Q: A tryptophan sits on a strand at this site, beside a helix lined with acidic side chains. The target is glutaredoxin from Sedimenticola, and the binder is an antibody Fv.

Target: MQIELFSSPGCGRCGETAALLEELVLDLDRADIHWRLVDVIEELDYAVALGVLATPAIAIGGRLVHTGAPGRRRLRELIEEAGDG

Starting design: VH: QVQLKESGPGLVAPSQSLSITCTVSGFSLTSYQVHWVRQPPGKGLEWLGVILRVGWPHYNSALMSRLSINRDNSKSQVFLKLNSLQTDDTAIYYCARTGDENRRYIKYWGQGTLVTVSA VL: DIQMTQSPASLSASVGETVTITCRASENIDNSLAWYQHKQGKSPQLLVYNADDLAEGVPSRFSGSGSGTQFSLKINSLQPEDFGSYYCQHASPTSYTFGGGTKLEIK

A model of the two together, with the target as the first chain:
């Protein structure tokens, strides 16, 4: 499972979201769960292809699943829902 | 072997900027969080911030307007910058890495470097 | 931000005694709490993580307990090397807040 956090310069909530995602991934401690930070400016075509309209945004398995900064409970739900497939 | 070492200026004048370099060995900066912590003389420990495994910094909200943390993975270095120094920024500054048992908790500390802010 | 209130601020005890230091979080932090020992002239040392897990190499006379908002560090049978300062910390990438510290002096 690949989790991608889309960020941009001047994103006010990206730091909080990155910190929360890091905590959850470390607590889950699963070898099959990874995440990366995606700079929208450096990967613009990819961000456009996924429909990223604002940052922060979260994609799991190459699909956009959330726009905005989710709370802990919501972020955990998004990860668990993607793993249930 | 995990090692961290801070290198700072020692003495700095008020209103200037503080720059401290943390040089690490025995691990990759992309695999562990690195934290900055300080202790003013006669006071407790104060968490300053962290740089996450993905390279995003997160700061103590009380200091975030003056603080930046960056890294250079190829040089195994993490940088702390604190702007607009005052005398109460005098402290021992530590860089520290999280542990292996749980990568969220600070375990490995540098020896610390004293920074004195004085006219 | 989460506040960590640590008590007592200072404590004197004799070798062989048992002492307890407490830490209160301003909101529920589950078990996301660490304890550190900090002796003057040395770097801090991790004692406990996840509220009650003893770090590698830490003597078994140390133990942590608690969850939610109330936490304790217990030191059984104090040794001369146990004097120094002790800090709790909320250990989360969203908030890494230290308590105010407890200075432990051996009589």
């Amino acid at each position: 499972m690949q989790i991608e956090l889309f960020s941009s310069p001047g994103c006010g909530r990206c730091g909080e979201t990155a910190a929360l995602l890091e905590e959850l991934v470390l607590d889950l401690d699963r070898a099959d769960i990874h995440w990366r930070l995606v700079d929208v400016i450096e990967e613009l075509d990819y961000a456009v292809a996924l429909g990223v309209l604002a940052t922060p945004a979260i994609a799991i398995g190459g699909r956009l699943v959330h726009t905005g900064a989710p709370g802990r409970r919501r972020l955990r739900e998004l990860i668990e829902e993607a793993g249930d497939g | 072997q995990v090692q961290l070492k801070e290198s700072g200026p020692g003495l700095v004048a008020p209103s200037q900027s503080l720059s401290i370099t943390c040089t690490v060995s025995g691990f990759s900066l992309t695999s562990y969080q690195v934290h900055w912590v300080r202790q003013p003389p006669g006071k407790g420990l104060e968490w300053l911030g962290v740089i996450l495994r993905v390279g995003w910094p997160h700061y103590n909200s009380a200091l975030m307007s003056r603080l930046s943390i960056n890294r250079d993975n190829s040089k195994s270095q993490v940088f702390l910058k604190l702007n607009s120094l005052q005398t109460d920024d005098t402290a021992i500054y530590y860089c520290a890495r999280t542990g292996d048992e749980n990568r969220r908790y600070i375990k490995y500390w540098g020896q610390g470097t004293l920074v004195t802010v004085s006219a | 931000d989460i506040q960590m209130t640590q008590s007592p601020a200072s404590l004197s005890a004799s070798v062989g005694e048992t002492v307890t230091i407490t830490c209160r979080a301003s909101e529920n932090i589950d078990n996301s709490l660490a304890w550190y020992q900090h002796k003057q002239g040395k770097s801090p040392q991790l004692l406990v993580y996840n509220a009650d897990d003893l770090a590698e190499g830490v003597p078994s006379r140390f133990s942590g307990s608690g969850s939610g908002t109330q936490f304790s560090l217990k030191i059984n049978s104090l040794q001369p090397e146990d004097f120094g300062s002790y800090y709790c910390q909320h250990a989360s990438p969203t908030s890494y807040t230290f308590g105010g510290g407890t200075k432990l002096e051996i009589k």

How do the two meet?

A: Every structure and binding effect here is a computer prediction, not a measurement. Numbering runs sequentially along each chain. CDR-H2 of VH reaches from the target's helix, around Cys14 to Glu22, across to its strand residues Trp35, Arg36 and Leu37. CDR-H3 and CDR-L3 lie along the helix, with VH Arg104 forming salt bridges to the target's Glu23 and Asp27.

Q: The first variant is VH V54P. What does the valine touch, and what happens with proline?

A: VH Val54, in CDR-H2, packs against the target's Trp35, Arg36 and Leu37. The change is predicted to impair binding severely, and the starting design stays. The variant has no reliable docked structure, so its contacts are unknown. Proline restricts the backbone and removes an amide hydrogen, which may distort the loop where it meets the strand.

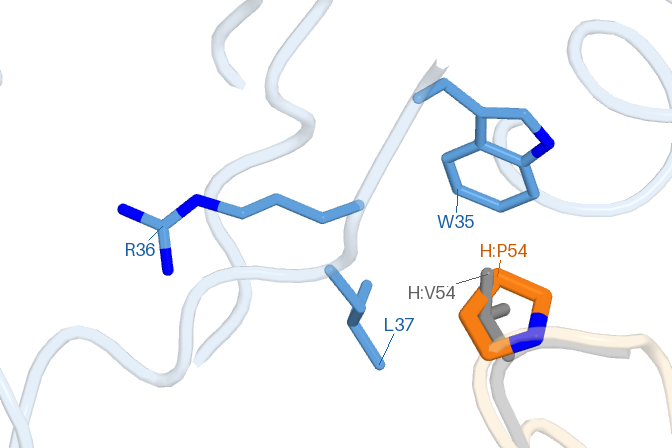
VH V54P beside the target's Trp35, Arg36 and Leu37, with the old side chain in gray, the new one in orange and target residues in blue. In every panel, a dashed line is a polar contact in that particular model; only those that persist from model to model count as bonds in the text.

Q: What about VH L52R together with VH R53S, in the same loop?

A: VH Leu52 rests on the target's Ala18 and Glu22, while VH Arg53 lies against Glu22 and Leu26 and forms a salt bridge with Glu22. The predicted effect is strongly negative, so neither change is kept. No trustworthy pose emerges. A long, charged arginine may not fit the leucine's space, and serine gives up the salt bridge, but the two effects cannot be separated.

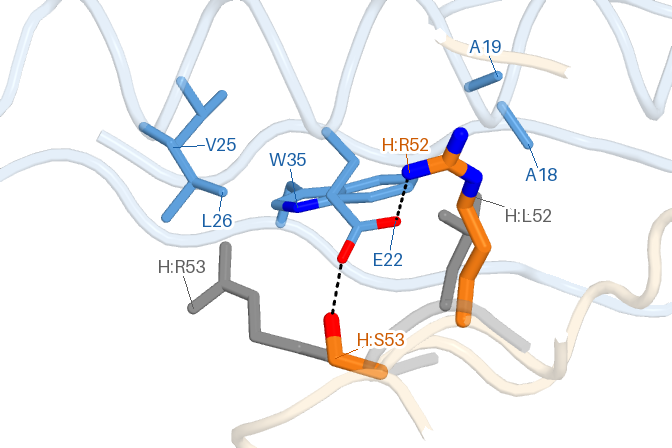
VH L52R and R53S near the target's Ala18, Glu22, Leu26 and Trp35.

Q: How does VH H58F fare?

A: VH His58, also in CDR-H2, covers Gly15 and Ala19 of the target helix. Phenylalanine is predicted to improve binding, and this becomes the best design so far. The new ring covers the same residues. Glycine and alanine leave a flat, nonpolar patch on a helix, which probably suits a hydrophobic ring better than a polar imidazole. Elsewhere, VH Gln33 gains a hydrogen bond to Glu22, while VH Arg53 stops packing against Glu22 and VH Arg103 leaves Leu26.

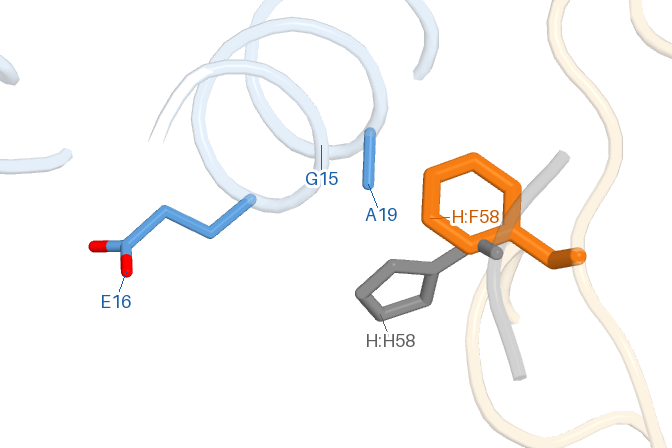
VH H58F with the target's Gly15, Glu16 and Ala19.

Q: On that design, what does VL S92D do?

A: VL Ser92, in CDR-L3, has no lasting contact with the target. Aspartate is predicted to be deleterious and is dropped. It makes no steady contact either, although VH Arg53 and Arg103 regain their packing on Glu22 and Leu26. The contacts do not explain the result; an extra negative charge near an acidic helix is one possible cause.

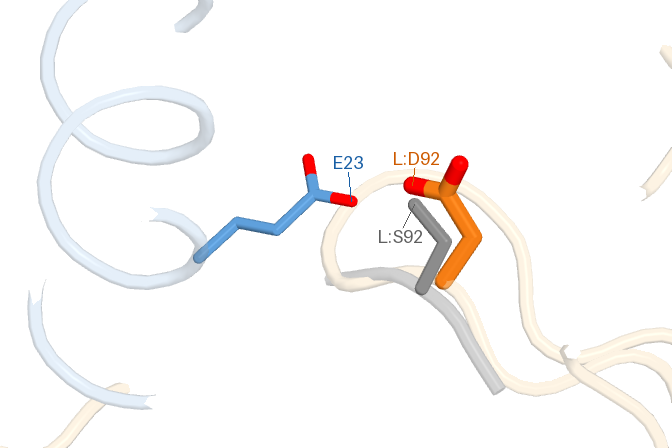
VL S92D and the target's Glu23.

Q: And VH V54T?

A: In the best design so far, VH Val54 leans on the target's Trp35 and Leu37. Threonine is predicted to be highly damaging, so valine remains. The variant cannot be placed on the target with confidence. Threonine has nearly the shape of valine, with a hydroxyl in place of one methyl, which suggests that this spot needs a nonpolar surface as well as the right size.

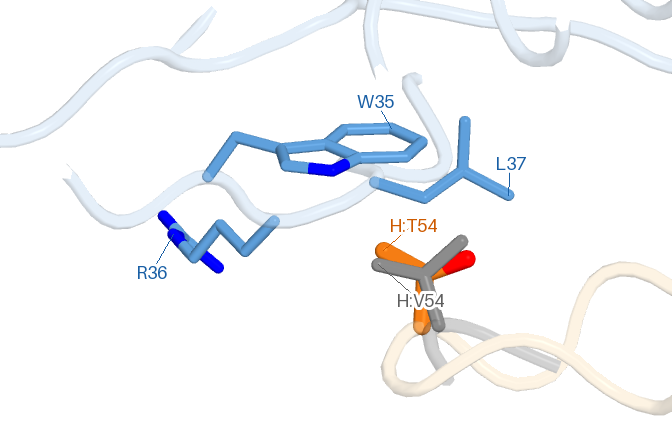
VH V54T next to the target's Trp35, Arg36 and Leu37.

Q: What comes of VH Q33N?

A: VH Gln33, in CDR-H1, hydrogen-bonds to the target's Glu22. The change is predicted to improve binding greatly and is carried forward with VH Phe58. Asparagine keeps the bond using a side chain one methylene shorter, and contacts shift around it. VH Phe58 gains Ala18, VL Pro93 gains Leu26, and VL Thr94 takes over Ala19 from Pro93, while VH Arg104 loses its salt bridge to Glu23. The shorter, less flexible amide may let the helix settle more snugly between the chains.

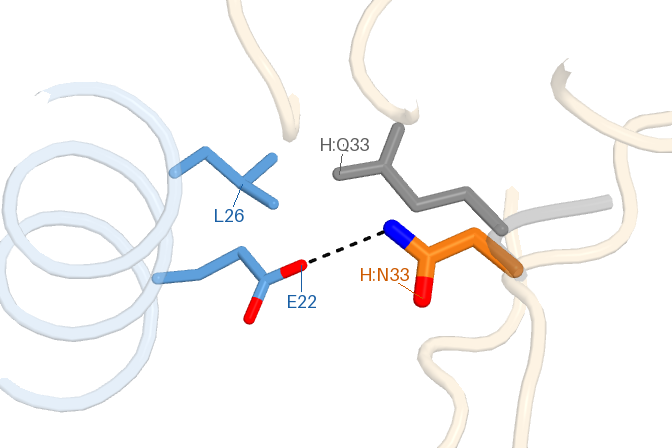
VH Q33N with the target's Glu22 and Leu26.

Q: What is the effect of VL Y96P?

A: VL Tyr96, in CDR-L3, does not engage the target in any consistent way. The predicted effect is positive, and proline joins the best design so far. It makes no steady target contact either, so the contacts offer no explanation. It might act indirectly, by stiffening the loop that carries VL Pro93 and Thr94.

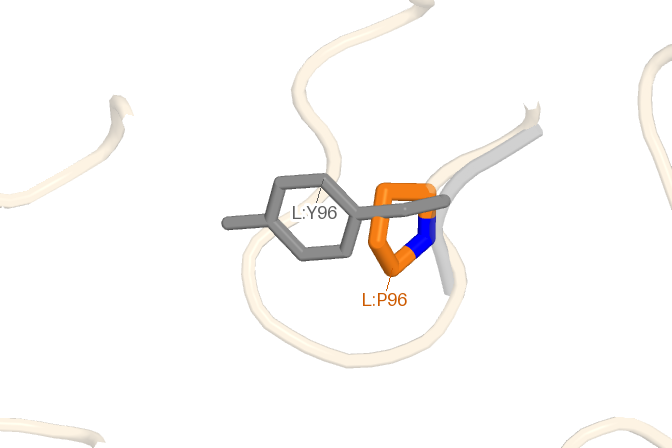
VL Y96P, with no target residue close enough to be drawn.

Q: How does VL S92D behave in this background?

A: VL Ser92 still lacks a stable target contact. This time aspartate is predicted to be neutral, and serine stays. The new carboxylate lies near the like charge of the target's Glu23, evidently at little cost. The same change can thus have different predicted effects in different backgrounds, though it helps in neither.

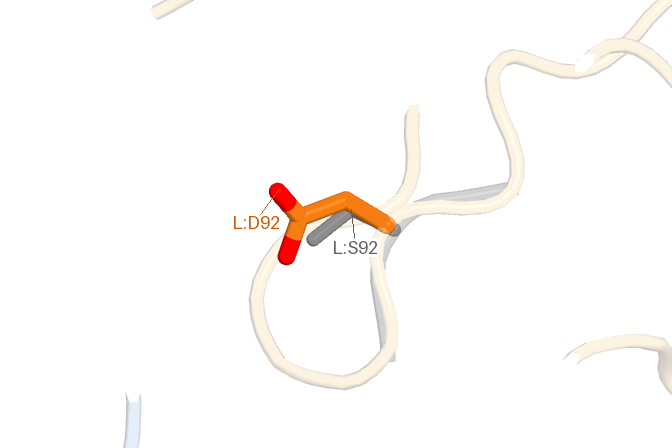
Close-up of VL S92D, with no target residue drawn.

Q: What happens with VH R103L and VL P93Q together?

A: VH Arg103, in CDR-H3, touches the target's Leu26, and VL Pro93, in CDR-L3, sits against Glu22, Glu23 and Leu26. Together the changes are predicted to impair binding sharply, and both are discarded. The new residues keep those contacts, and VL Gln93 even adds a backbone hydrogen bond with Glu23, so the contacts do not account for the loss. Losing the proline's rigidity or the arginine's charge could matter, but this variant cannot say which.

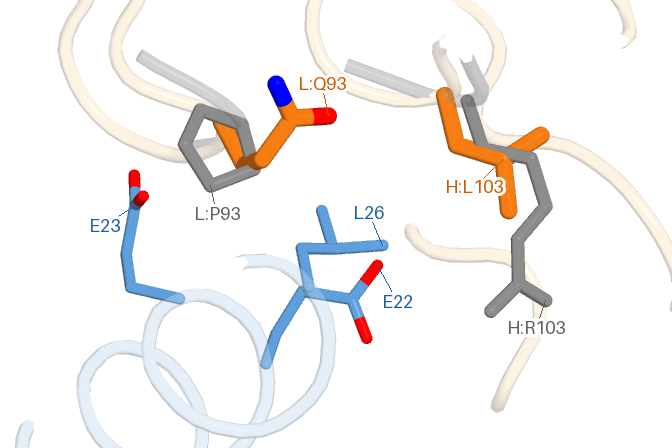
VL P93Q and VH R103L with the target's Glu22, Glu23 and Leu26.

Q: What does VH N33Q do?

A: VH Asn33 holds the target's Glu22 through a hydrogen bond. Returning to glutamine is predicted to be very damaging, so asparagine is retained. Glutamine still makes the bond, and VH Trp56 picks up a contact with Ala18. The exchange favors asparagine in both directions, which suggests that the length and geometry of the side chain matter beyond the mere presence of a hydrogen bond.

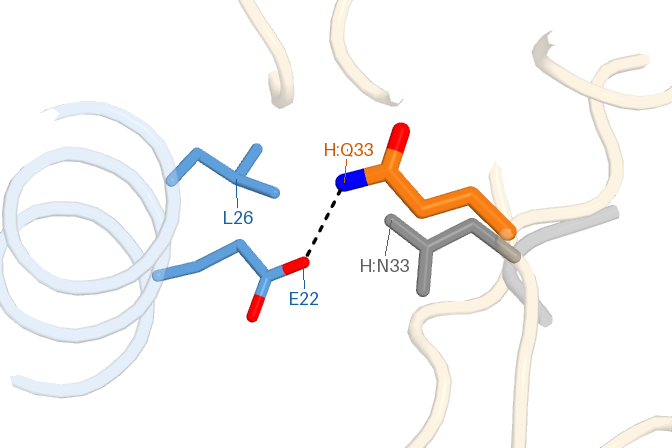
VH N33Q beside the target's Glu22 and Leu26.

Q: And VH L52H?

A: VH Leu52 now packs against the target's Glu22. The predicted effect of histidine is strongly negative, and leucine stays. No dependable pose is found. A flat, polar ring may fit poorly where the branched aliphatic side chain sits. That would agree with the earlier variant carrying arginine here, although it had a second change.

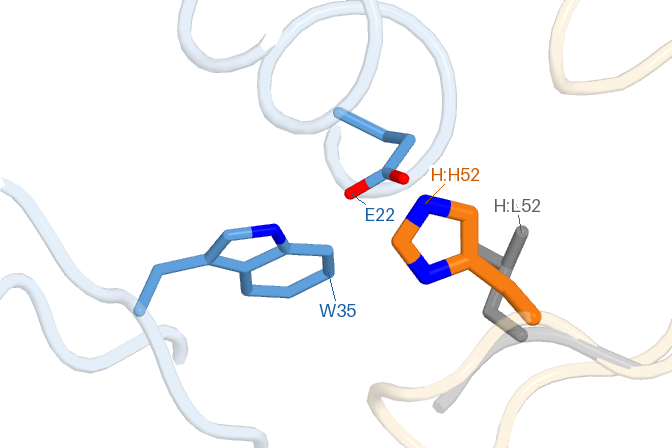
VH L52H, overlaid on the earlier design's pose, with the target's Glu22 and Trp35.

Q: What about VH R53H combined with VL S32K?

A: VH Arg53 forms a salt bridge with the target's Glu22, whereas VL Ser32, in CDR-L1, has no regular partner on the target. The pair is predicted to be advantageous, and both enter the best design so far. VH His53 hydrogen-bonds to Glu22 and Trp35 and packs against the tryptophan, linking helix and strand. VL Lys32 reaches Asp27 to make a salt bridge. In addition, VH Val54 regains Arg36 and VH Arg104 packs against Leu26. Both new side chains look well matched to their surroundings, but neither can be credited alone.

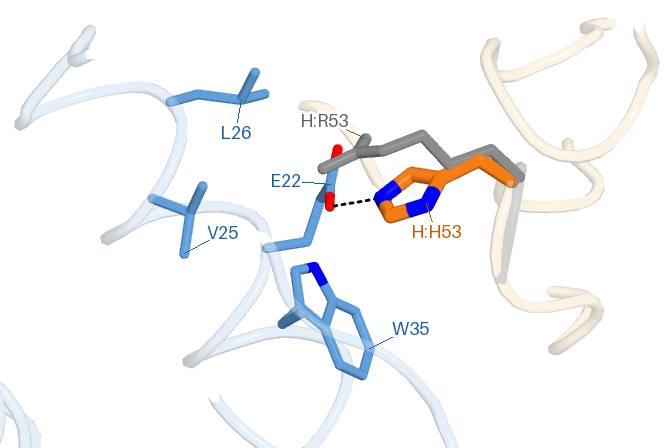
VH R53H among the target's Glu22, Val25, Leu26 and Trp35.

Q: How does VH R103G turn out?

A: By now VH Arg103 only grazes the target's Leu26. Glycine is predicted to be tolerated, with no real gain, so arginine remains. The contact with Leu26 stays marginal, and the side chain seems dispensable in this design. That casts some suspicion on VL P93Q in the earlier pair, though the replacement and the background both differ.

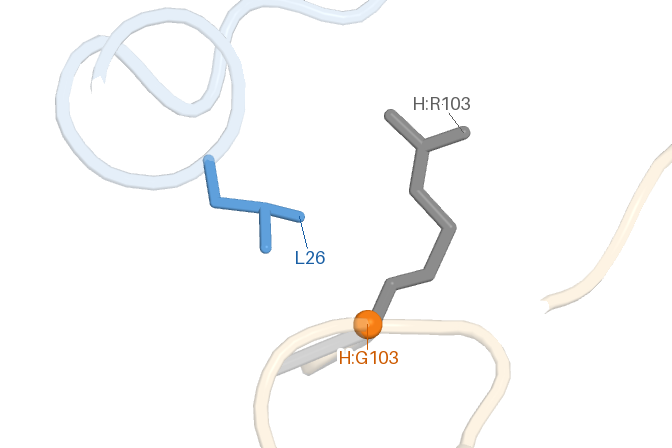
VH R103G and the target's Leu26.

Q: What do VH V54N and VH F58Y do together?

A: VH Val54 lies on the target's Trp35, Arg36 and Leu37, and VH Phe58 on Gly15, Ala18 and Ala19. The combination is predicted to be highly deleterious and is not adopted. Asn54 keeps Trp35 and Leu37 but loses Arg36. Tyr58 hydrogen-bonds to the backbone of Gly15 and Ala19 but packs only on Ala19. Both put polar groups onto largely nonpolar patches, where shedding water may cost more than new bonds repay. The threonine result makes position 54 a plausible culprit, but tyrosine is not tested separately.

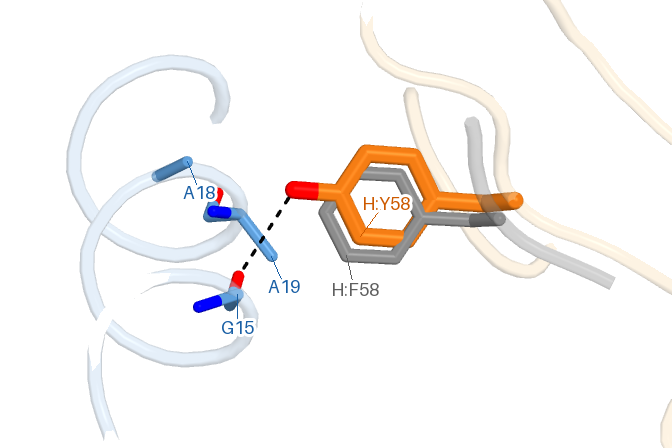
VH F58Y over the target's Gly15, Ala18 and Ala19.

Q: And VL S92T?

A: VL Ser92 just brushes the target's Glu23. The change is predicted to be neutral, and serine is kept. Threonine makes the same faint contact, probably because its extra methyl has little to pack against at this edge of the interface.

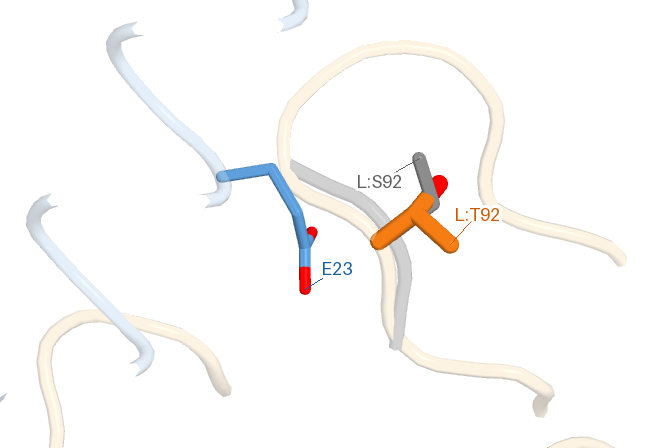
VL S92T near the target's Glu23.

Q: Which design is best overall?

A: The one carrying VH Q33N, R53H and H58F with VL S32K and Y96P. It is predicted to bind far better than the starting design, and its interface is modelled with confidence.

Final design: VH: QVQLKESGPGLVAPSQSLSITCTVSGFSLTSYNVHWVRQPPGKGLEWLGVILHVGWPFYNSALMSRLSINRDNSKSQVFLKLNSLQTDDTAIYYCARTGDENRRYIKYWGQGTLVTVSA VL: DIQMTQSPASLSASVGETVTITCRASENIDNKLAWYQHKQGKSPQLLVYNADDLAEGVPSRFSGSGSGTQFSLKINSLQPEDFGSYYCQHASPTSPTFGGGTKLEIK

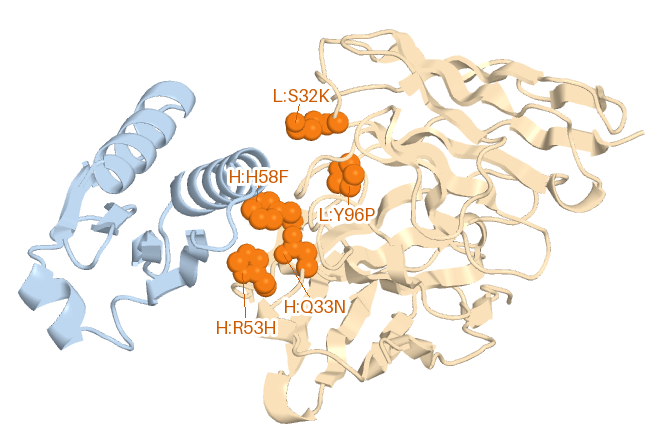
The final complex, with the target in pale blue, the binder in pale orange and the side chains that differ from the start as orange spheres.

Q: What does this target want from a binder?

A: The predictions favor nonpolar side chains across the start of the helix and the neighboring strand. VH Val54 covers Trp35 to Leu37, VH Trp56 covers Cys14, Gly15 and Leu37, and VH Phe58 lies on the flat patch of Gly15, Ala18 and Ala19.

Around the target's Glu22, they favor leucine packing at VH 52 and a short amide at VH 33. Histidine at VH 53, which bonds to both Glu22 and Trp35, is favored together with lysine at VL 32. That lysine and VH Arg104 supply positive charge to the acidic end of the helix, both pairing with Asp27 and the arginine also with Glu23. In CDR-L3, Pro93 and Thr94 rest on the helix, and proline is preferred to tyrosine at VL 96.

The predictions argue against proline or polar residues at VH 54, histidine and possibly arginine at VH 52, glutamine at VH 33 and aspartate at VL 92. They also warn against trading close packing or a rigid loop residue for extra hydrogen bonds, though that evidence comes from paired changes.